# Replacements in a minibinder against a Halococcus polyketide cyclase/dehydrase

The target is a polyketide cyclase/dehydrase from Halococcus.

Target sequence: MDFEYRVRVAAPATDVFSFVADPRNDRQWKDRVVAVDEFDGGMAVGARWTRVVRTAGGRSENVEECTRYEAPTTFGYRTVVGRTPVEVTYTLATCDGETVVIYTGSMAFRGRMRVLAPFVRGRIERGIGSSVDRLVERFEPTTADRTDAAVSSEPAV

Starting binder: SEEDAIKLLKLLYKLFKSLMKAEDSENKEKALKKAEKYSKILEEKLEKRKNDDDDEFDDEIKEILEDFQKLLSGVKEKYEKEEKEKQ

Here is the predicted structure of the unmutated complex.
């Protein structure tokens, strides 16, 4: 199963990349992620982390490994231990001071798990769509409260 | 076993078909009753399985079953609302 999502994020590519390429941020935007463990912040090809995901059976742990790291344009990883392995690539490009994020990937269903693919696809696509929406919302321009005219000079980060 | 896994898949397919039929307004009540039946049987079979080699497969079927149960609840609520409006 292959997927591709294209979104425009209201932030510079360096800010978006720093956020998506740090797995410790996954619980802020990725569907069903409850924790990321065993990551010390040193991202590079071959770096690994454990992503904990809420499932019907409770919790599931996947070990992910970075396959590409080219700041601020490309981050990729694959599942090296866990169920329903994925391989993912984020490709970022600057457009008019904003970032176009191309989120591509594939899921491998092996053995008899392949017969479950039709039932799983819709759930996965909805989860990715929800995650992408949260990524976009994370970087929406700061809307100052009407009561606070001290417009934060904070950039959309 | 493989035979047990095939039976789980057949039940999952029957549940799916019943849910699709339940969205058809002419046959909703009958289809909902079938969907509830297959959902119950599938739950019972998953609970009784003692096949540790299939933990990942069973967990995925359990995930799909939960998704279908949410859909079933939604279709049932919509059906009950529609029946109220006819009165």
């Amino acid at each position: 199963m292959d997927f591709e999502y294209r979104v425009r994020v209201a932030a510079p590519a360096t800010d978006v990349f720093s956020f998506v390429a740090d797995p410790r941020n996954d619980r802020q935007w990725k569907d069903r992620v409850v924790a990321v463990d065993e990551f010390d912040g040193g991202m590079a090809v071959g770096a690994r982390w454990t992503r904990v995901v809420r499932t019907a059976g409770g919790r599931s742990e996947n070990v992910e490994e970075c396959t590409r790291y080219e700041a601020p344009t490309t981050f990729g990883y694959r599942t090296v231990v866990g169920r329903t392995p994925v391989e993912v690539t984020y490709t970022l490009a600057t457009c008019d001071g904003e970032t176009v994020v191309i989120y591509t990937g594939s899921m491998a269903f092996r053995g008899r798990m392949r017969v479950l693919a039709p039932f799983v696809r819709g759930r996965i696509e909805r989860g990715i769509g929800s995650s992408v929406d949260r990524l976009v919302e994370r970087f929406e321009p700061t809307t100052a409260d009407r009561t606070d005219a001290a417009v934060s000079s904070e950039p959309a980060v | 076993s493989e035979e047990d896994a095939i039976k789980l898949l057949k039940l999952l397919y029957k549940l799916f078909k019943s849910l699709m039929k339940a969205e058809d307004s002419e046959n909703k009540e009958k289809a909902l009753k079938k969907a509830e039946k297959y959902s119950k049987i599938l739950e019972e079979k998953l609970e009784k399985r003692k096949n540790d080699d299939d933990d990942e497969f069973d967990d995925e079927i359990k995930e799909i079953l939960e998704d279908f149960q949410k859909l079933l609840s939604g279709v049932k609520e919509k059906y009950e609302k529609e029946e109220k409006e006819k009165q």

All structures and binding outcomes here are computed predictions, with no affinity measurements behind them.

## Step 1: M20R

M20R, in binder helix 1, is predicted to be a neutral change. Neither side chain keeps a contact with the target, which probably explains the tolerance. The starting binder remains the incumbent, the best design so far and the basis for the next step.

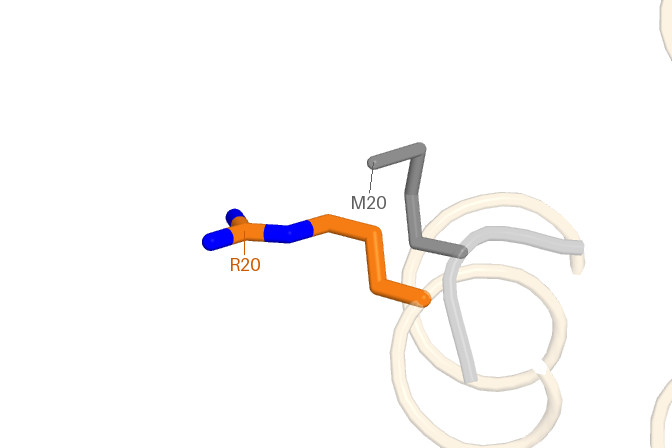
M20R, with the old side chain gray and the new one orange; target residues, blue in close-ups, are too distant to appear here. Throughout, dashed lines are the polar contacts of just the one model drawn; the text counts only contacts that most of the models share.

## Step 2: E56D

Given E56D, in helix 3, binding is expected to be essentially unaltered. The shorter aspartate still rests against target R83 but loses a hydrogen bond to the backbone of target T84, suggesting that this bond contributes little. The incumbent stays.

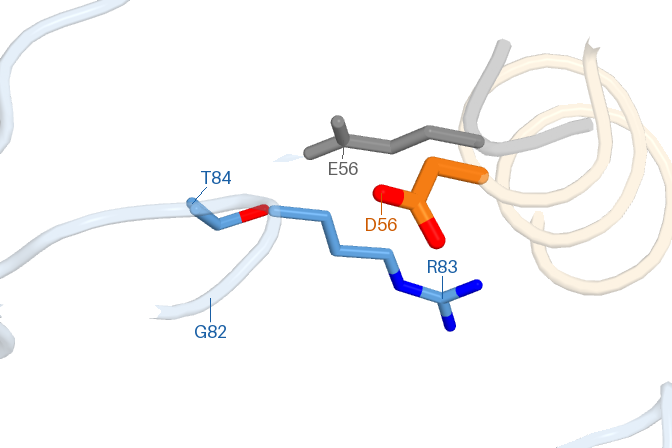
E56D beside target G82, R83 and T84.

## Step 3: E60D

For E60D, in helix 3, predicted binding is weakened relative to the incumbent. Binder E60 lies against target M113, L116 and V120 and forms a salt bridge with R123. The variant cannot be placed confidently, but aspartate may be too short to serve both roles. E60 is kept.

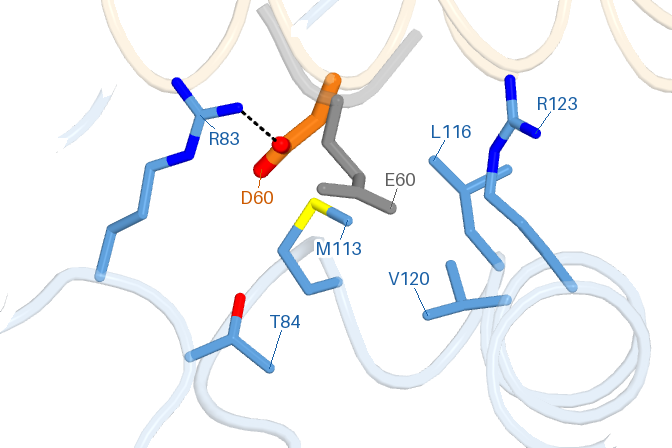
E60D among target R83, T84, M113, L116, V120 and R123.

## Step 4: D54T

D54T, in helix 3, is predicted to give a worse binder. Binder D54 forms a salt bridge with target R112, which uncharged threonine cannot reproduce. That loss is the likely cause, although the variant's binding geometry is uncertain. D54 stays.

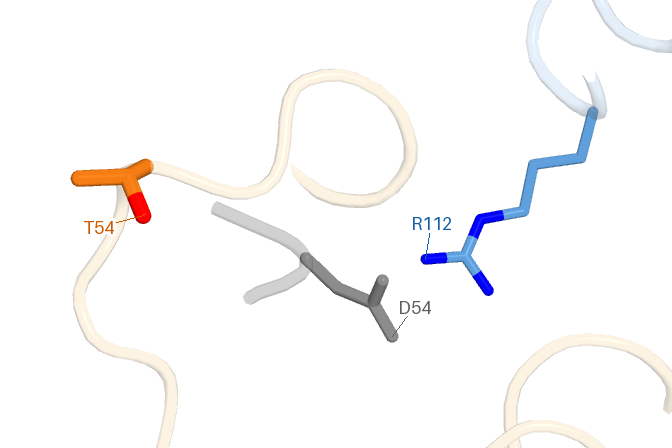
D54T near target R112, with the variant laid onto the earlier design's pose.

## Step 5: E66L

With E66L, in helix 3, expected binding is about the same. Glutamate sits against target A56, whereas leucine only grazes it, so this contact seems to matter little in the incumbent. The replacement is not adopted.

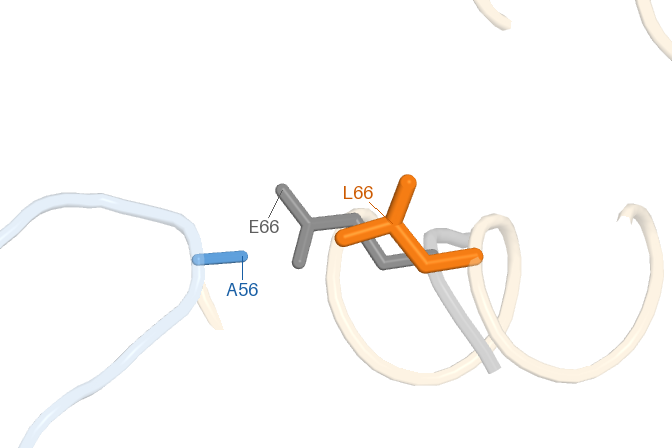
E66L beside target A56.

## Step 6: E63D

For E63D, in helix 3, predicted binding is greatly improved over the incumbent. Both acids form a salt bridge with target R32, hydrogen-bond to the A56 backbone and touch R123. Aspartate, however, moves the other salt bridge from target R123 to R83 and gives up packing against T55 and A56.

Elsewhere, binder E60 gains a hydrogen bond to target T84, and binder F57 and L71 reach target V115 and R126, respectively. Binder A5 and K62 lose their contacts. The shorter acid may let helix 3 settle more favorably. This variant becomes the incumbent.

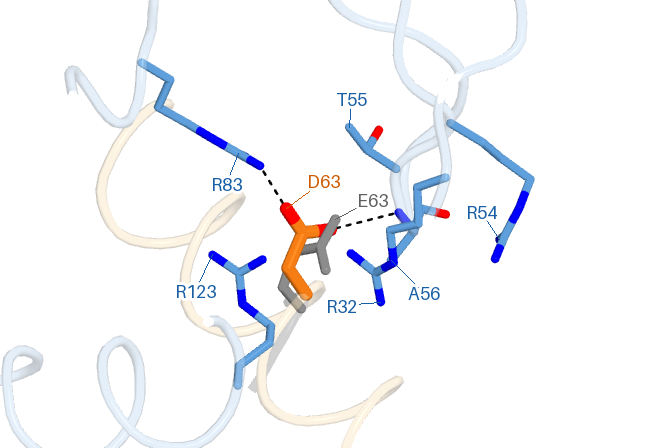
E63D among target R32, R54, T55, A56, R83 and R123.

## Step 7: Y13L and F57Y

Y13L in helix 1 and F57Y in helix 3 are predicted to give a far worse binder. Binder Y13 only brushes target F119, while binder F57 nestles among target R112, M113, V115 and L116. An added hydroxyl may suit that largely nonpolar patch poorly, but no reliable complex emerges and neither replacement is isolated. Both are dropped.

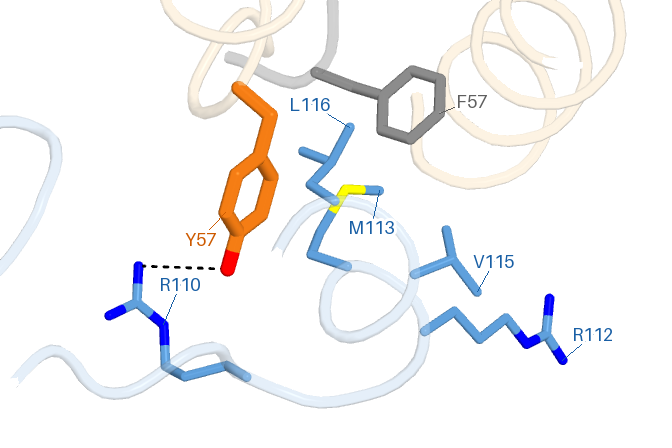
F57Y among target R110, R112, M113, V115 and L116.

## Step 8: E56D

Given E56D on the binder now carrying D63, binding is expected to stay about level. Either acid leans against target R83, so length appears unimportant here. The incumbent stands.

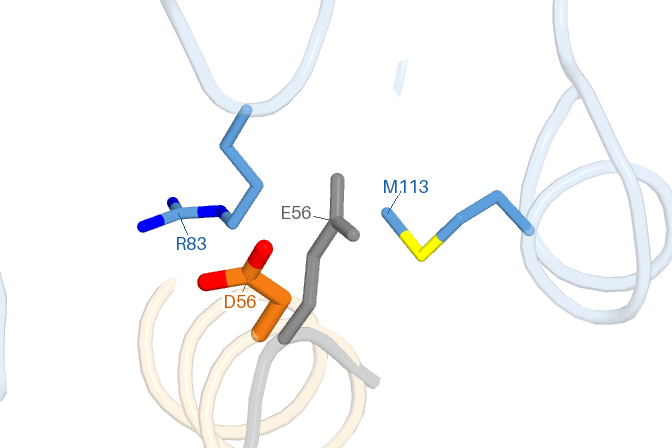
E56D near target R83 and M113.

## Step 9: I61Y and K70E

For I61Y with K70E, both in helix 3, predicted binding is greatly weakened. Binder I61 contacts target L116, and binder K70 sits near the like charge of target R54. Glutamate should ease that repulsion, whereas bulky tyrosine may crowd L116. Without a dependable structure or separate variants, the cause remains open. Neither is kept.

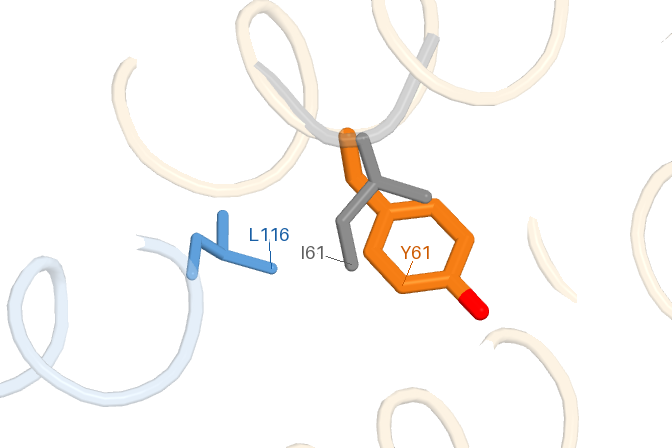
I61Y beside target L116.

## Step 10: E66I

E66I, in helix 3, is predicted to give a far worse binder. In this incumbent, E66 touches target A56 and also forms salt bridges with target R32 and R54, which were absent when leucine proved neutral. Losing them may explain the difference, as may the poorer helix propensity of β-branched isoleucine. The variant's placement is unresolved, and E66 stays.

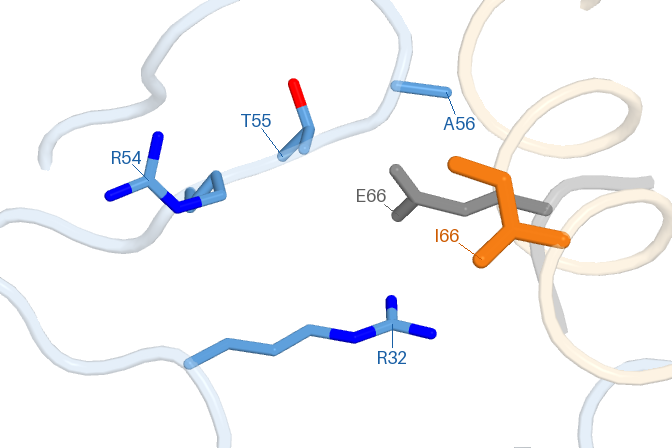
E66I among target R32, R54, T55 and A56.

## Step 11: E23K and L71Q

Given E23K in helix 1 and L71Q in helix 3, binding is expected to improve. Binder position 23 has no lasting target contact in either form, and Q71 lies against target R126 as leucine did. A polar amide may suit arginine better, but the contacts do not explain the gain or assign it to either replacement. Both are carried forward.

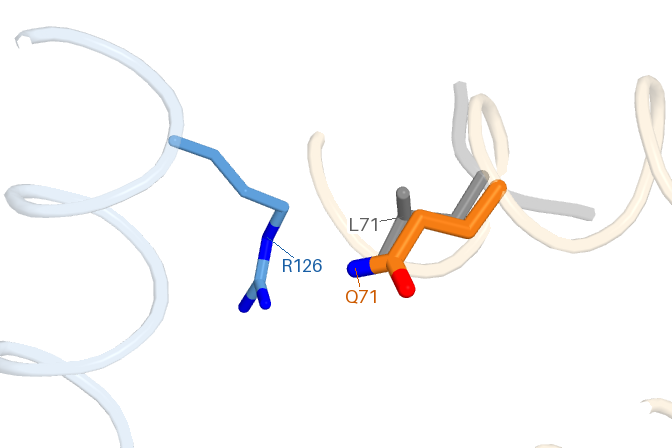
L71Q beside target R126.

## Step 12: F16K

For F16K, in helix 1, predicted binding is improved relative to the incumbent. Lysine preserves the contact with target F119, plausibly through its long hydrocarbon stem, and binder Y13 now settles against F119 too. Removing the phenyl ring may make room for that arrangement. K16 joins the incumbent.

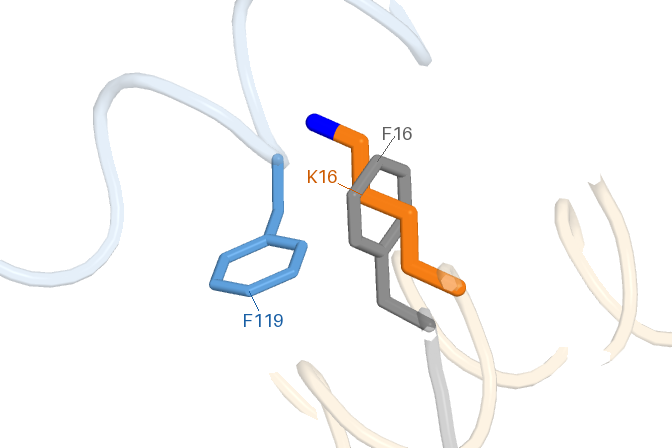
F16K beside target F119.

## Step 13: Y13F and E60M

Y13F in helix 1 and E60M in helix 3 are predicted to give a worse binder. Binder F13 still meets target F119. Methionine retains the packing against target M113, L116 and V120, but forfeits glutamate's salt bridges to R83 and R123 and its hydrogen bond to T84. Binder D63 also loses its bridges to target R32 and R83. These polar losses are a plausible cause, though the pair does not separate the replacements. Both are dropped.

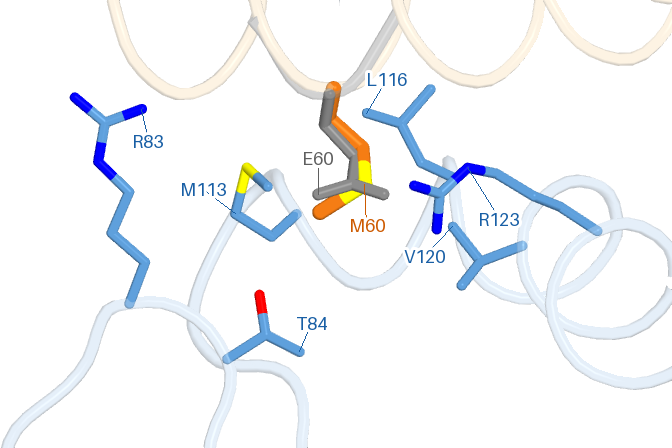
E60M among target R83, T84, M113, L116, V120 and R123.

## Step 14: D67Q

With D67Q, in helix 3, expected binding is sharply diminished. Aspartate touches target R123 and R126 and forms a salt bridge with the latter; glutamine keeps only the R123 contact. Binder E60 and D63 lose their bridges to target R83, and E60 its bond to target T84, although D63 gains packing against target A56. The charge at position 67 thus appears to steady a wider network. D67 stays.

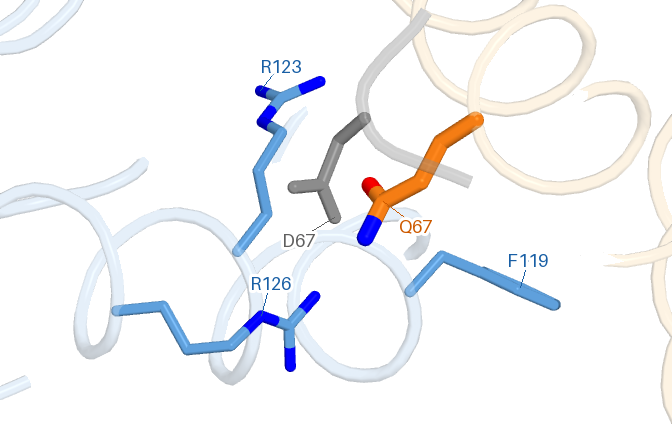
D67Q near target F119, R123 and R126.

## Step 15: Y13F

For Y13F alone, predicted binding is essentially unchanged. Either ring rests on target F119, so the hydroxyl seems dispensable. This points to E60M as the source of the decline in step 13. The incumbent keeps Y13.

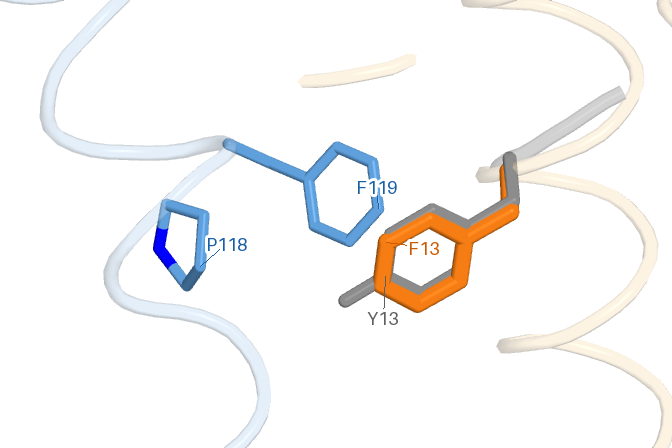
Y13F beside target P118 and F119.

## Step 16: E56D

E56D, made on the present incumbent, is predicted to be neutral. Contact with target R83 again survives the shortening, consistent with a position that accepts either acid. E56 is retained.

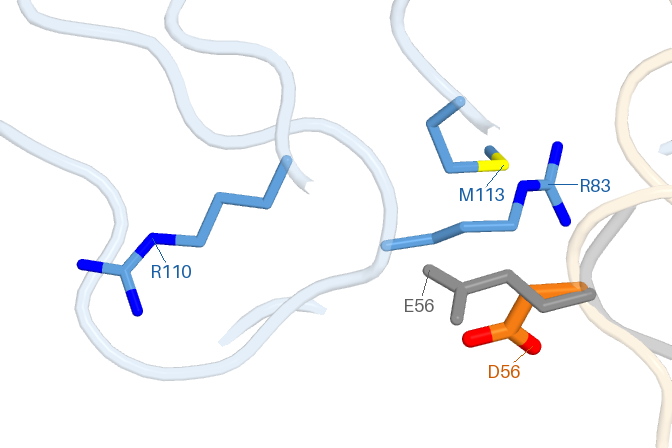
E56D near target R83, R110 and M113.

## Step 17: L12W and Y13L

Given L12W and Y13L, both in helix 1, binding is expected to be much diminished. Binder L13 maintains contact with target F119, but W12 loses the contact that leucine made there, and binder K16 also disengages. Binder D55 gains a salt bridge to target R112, while binder K70 approaches the like-charged target R54. Tryptophan may be too large to fit, although Y13L could contribute. Neither is adopted.

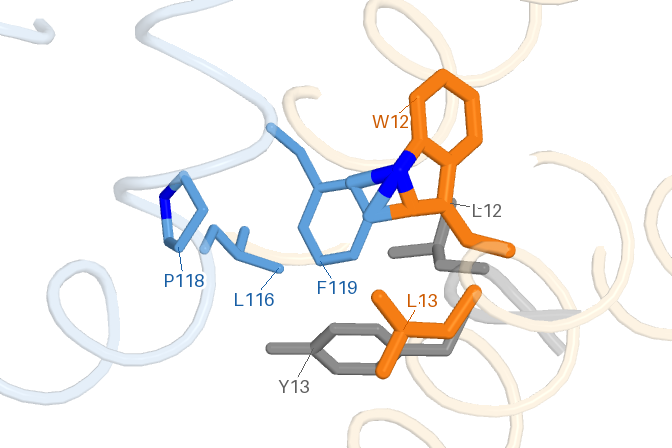
L12W and Y13L near target L116, P118 and F119.

## The design carrying F16K, E23K, E63D and L71Q

The best design overall is the incumbent from step 12. It has a confidently modelled interface and is predicted to bind far better than the starting binder.

Final binder: SEEDAIKLLKLLYKLKKSLMKAKDSENKEKALKKAEKYSKILEEKLEKRKNDDDDEFDDEIKDILEDFQKQLSGVKEKYEKEEKEKQ

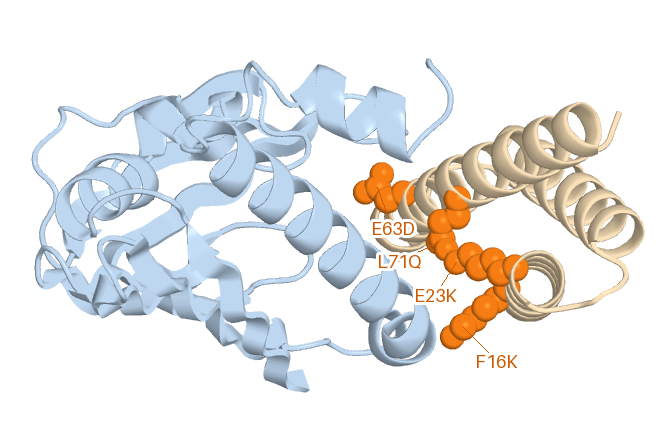
The final complex, with the target pale blue, the binder pale orange and side chains that differ from the start as orange spheres.

## What this target wants from a binder

The predictions favor acids along binder helix 3 that meet the target's arginines: D54 with R112, E60 with R83 and R123, D63 with R32 and R83, E66 with R32, and D67 with R126. Length matters by position, with glutamate favored at 60, aspartate strongly favored at 63 and either accepted at 56.

They also favor nonpolar packing on the target's helical patch from M113 to V120. Binder F57 and I61 meet target L116, while binder L12, an aromatic ring at 13 and lysine at 16 gather around target F119. Binder L9, I64 and F68 add packing, and D59 pairs with target R83, but these positions are untested. Binder K23 and Q71 are supported only as a pair.

The predictions argue against removing the charge at binder position 54, 60 or 67, and against isoleucine at 66 once the glutamate there forms salt bridges. Larger side chains at 12, 57 and 61 also look unfavorable, though each is tested only alongside another replacement.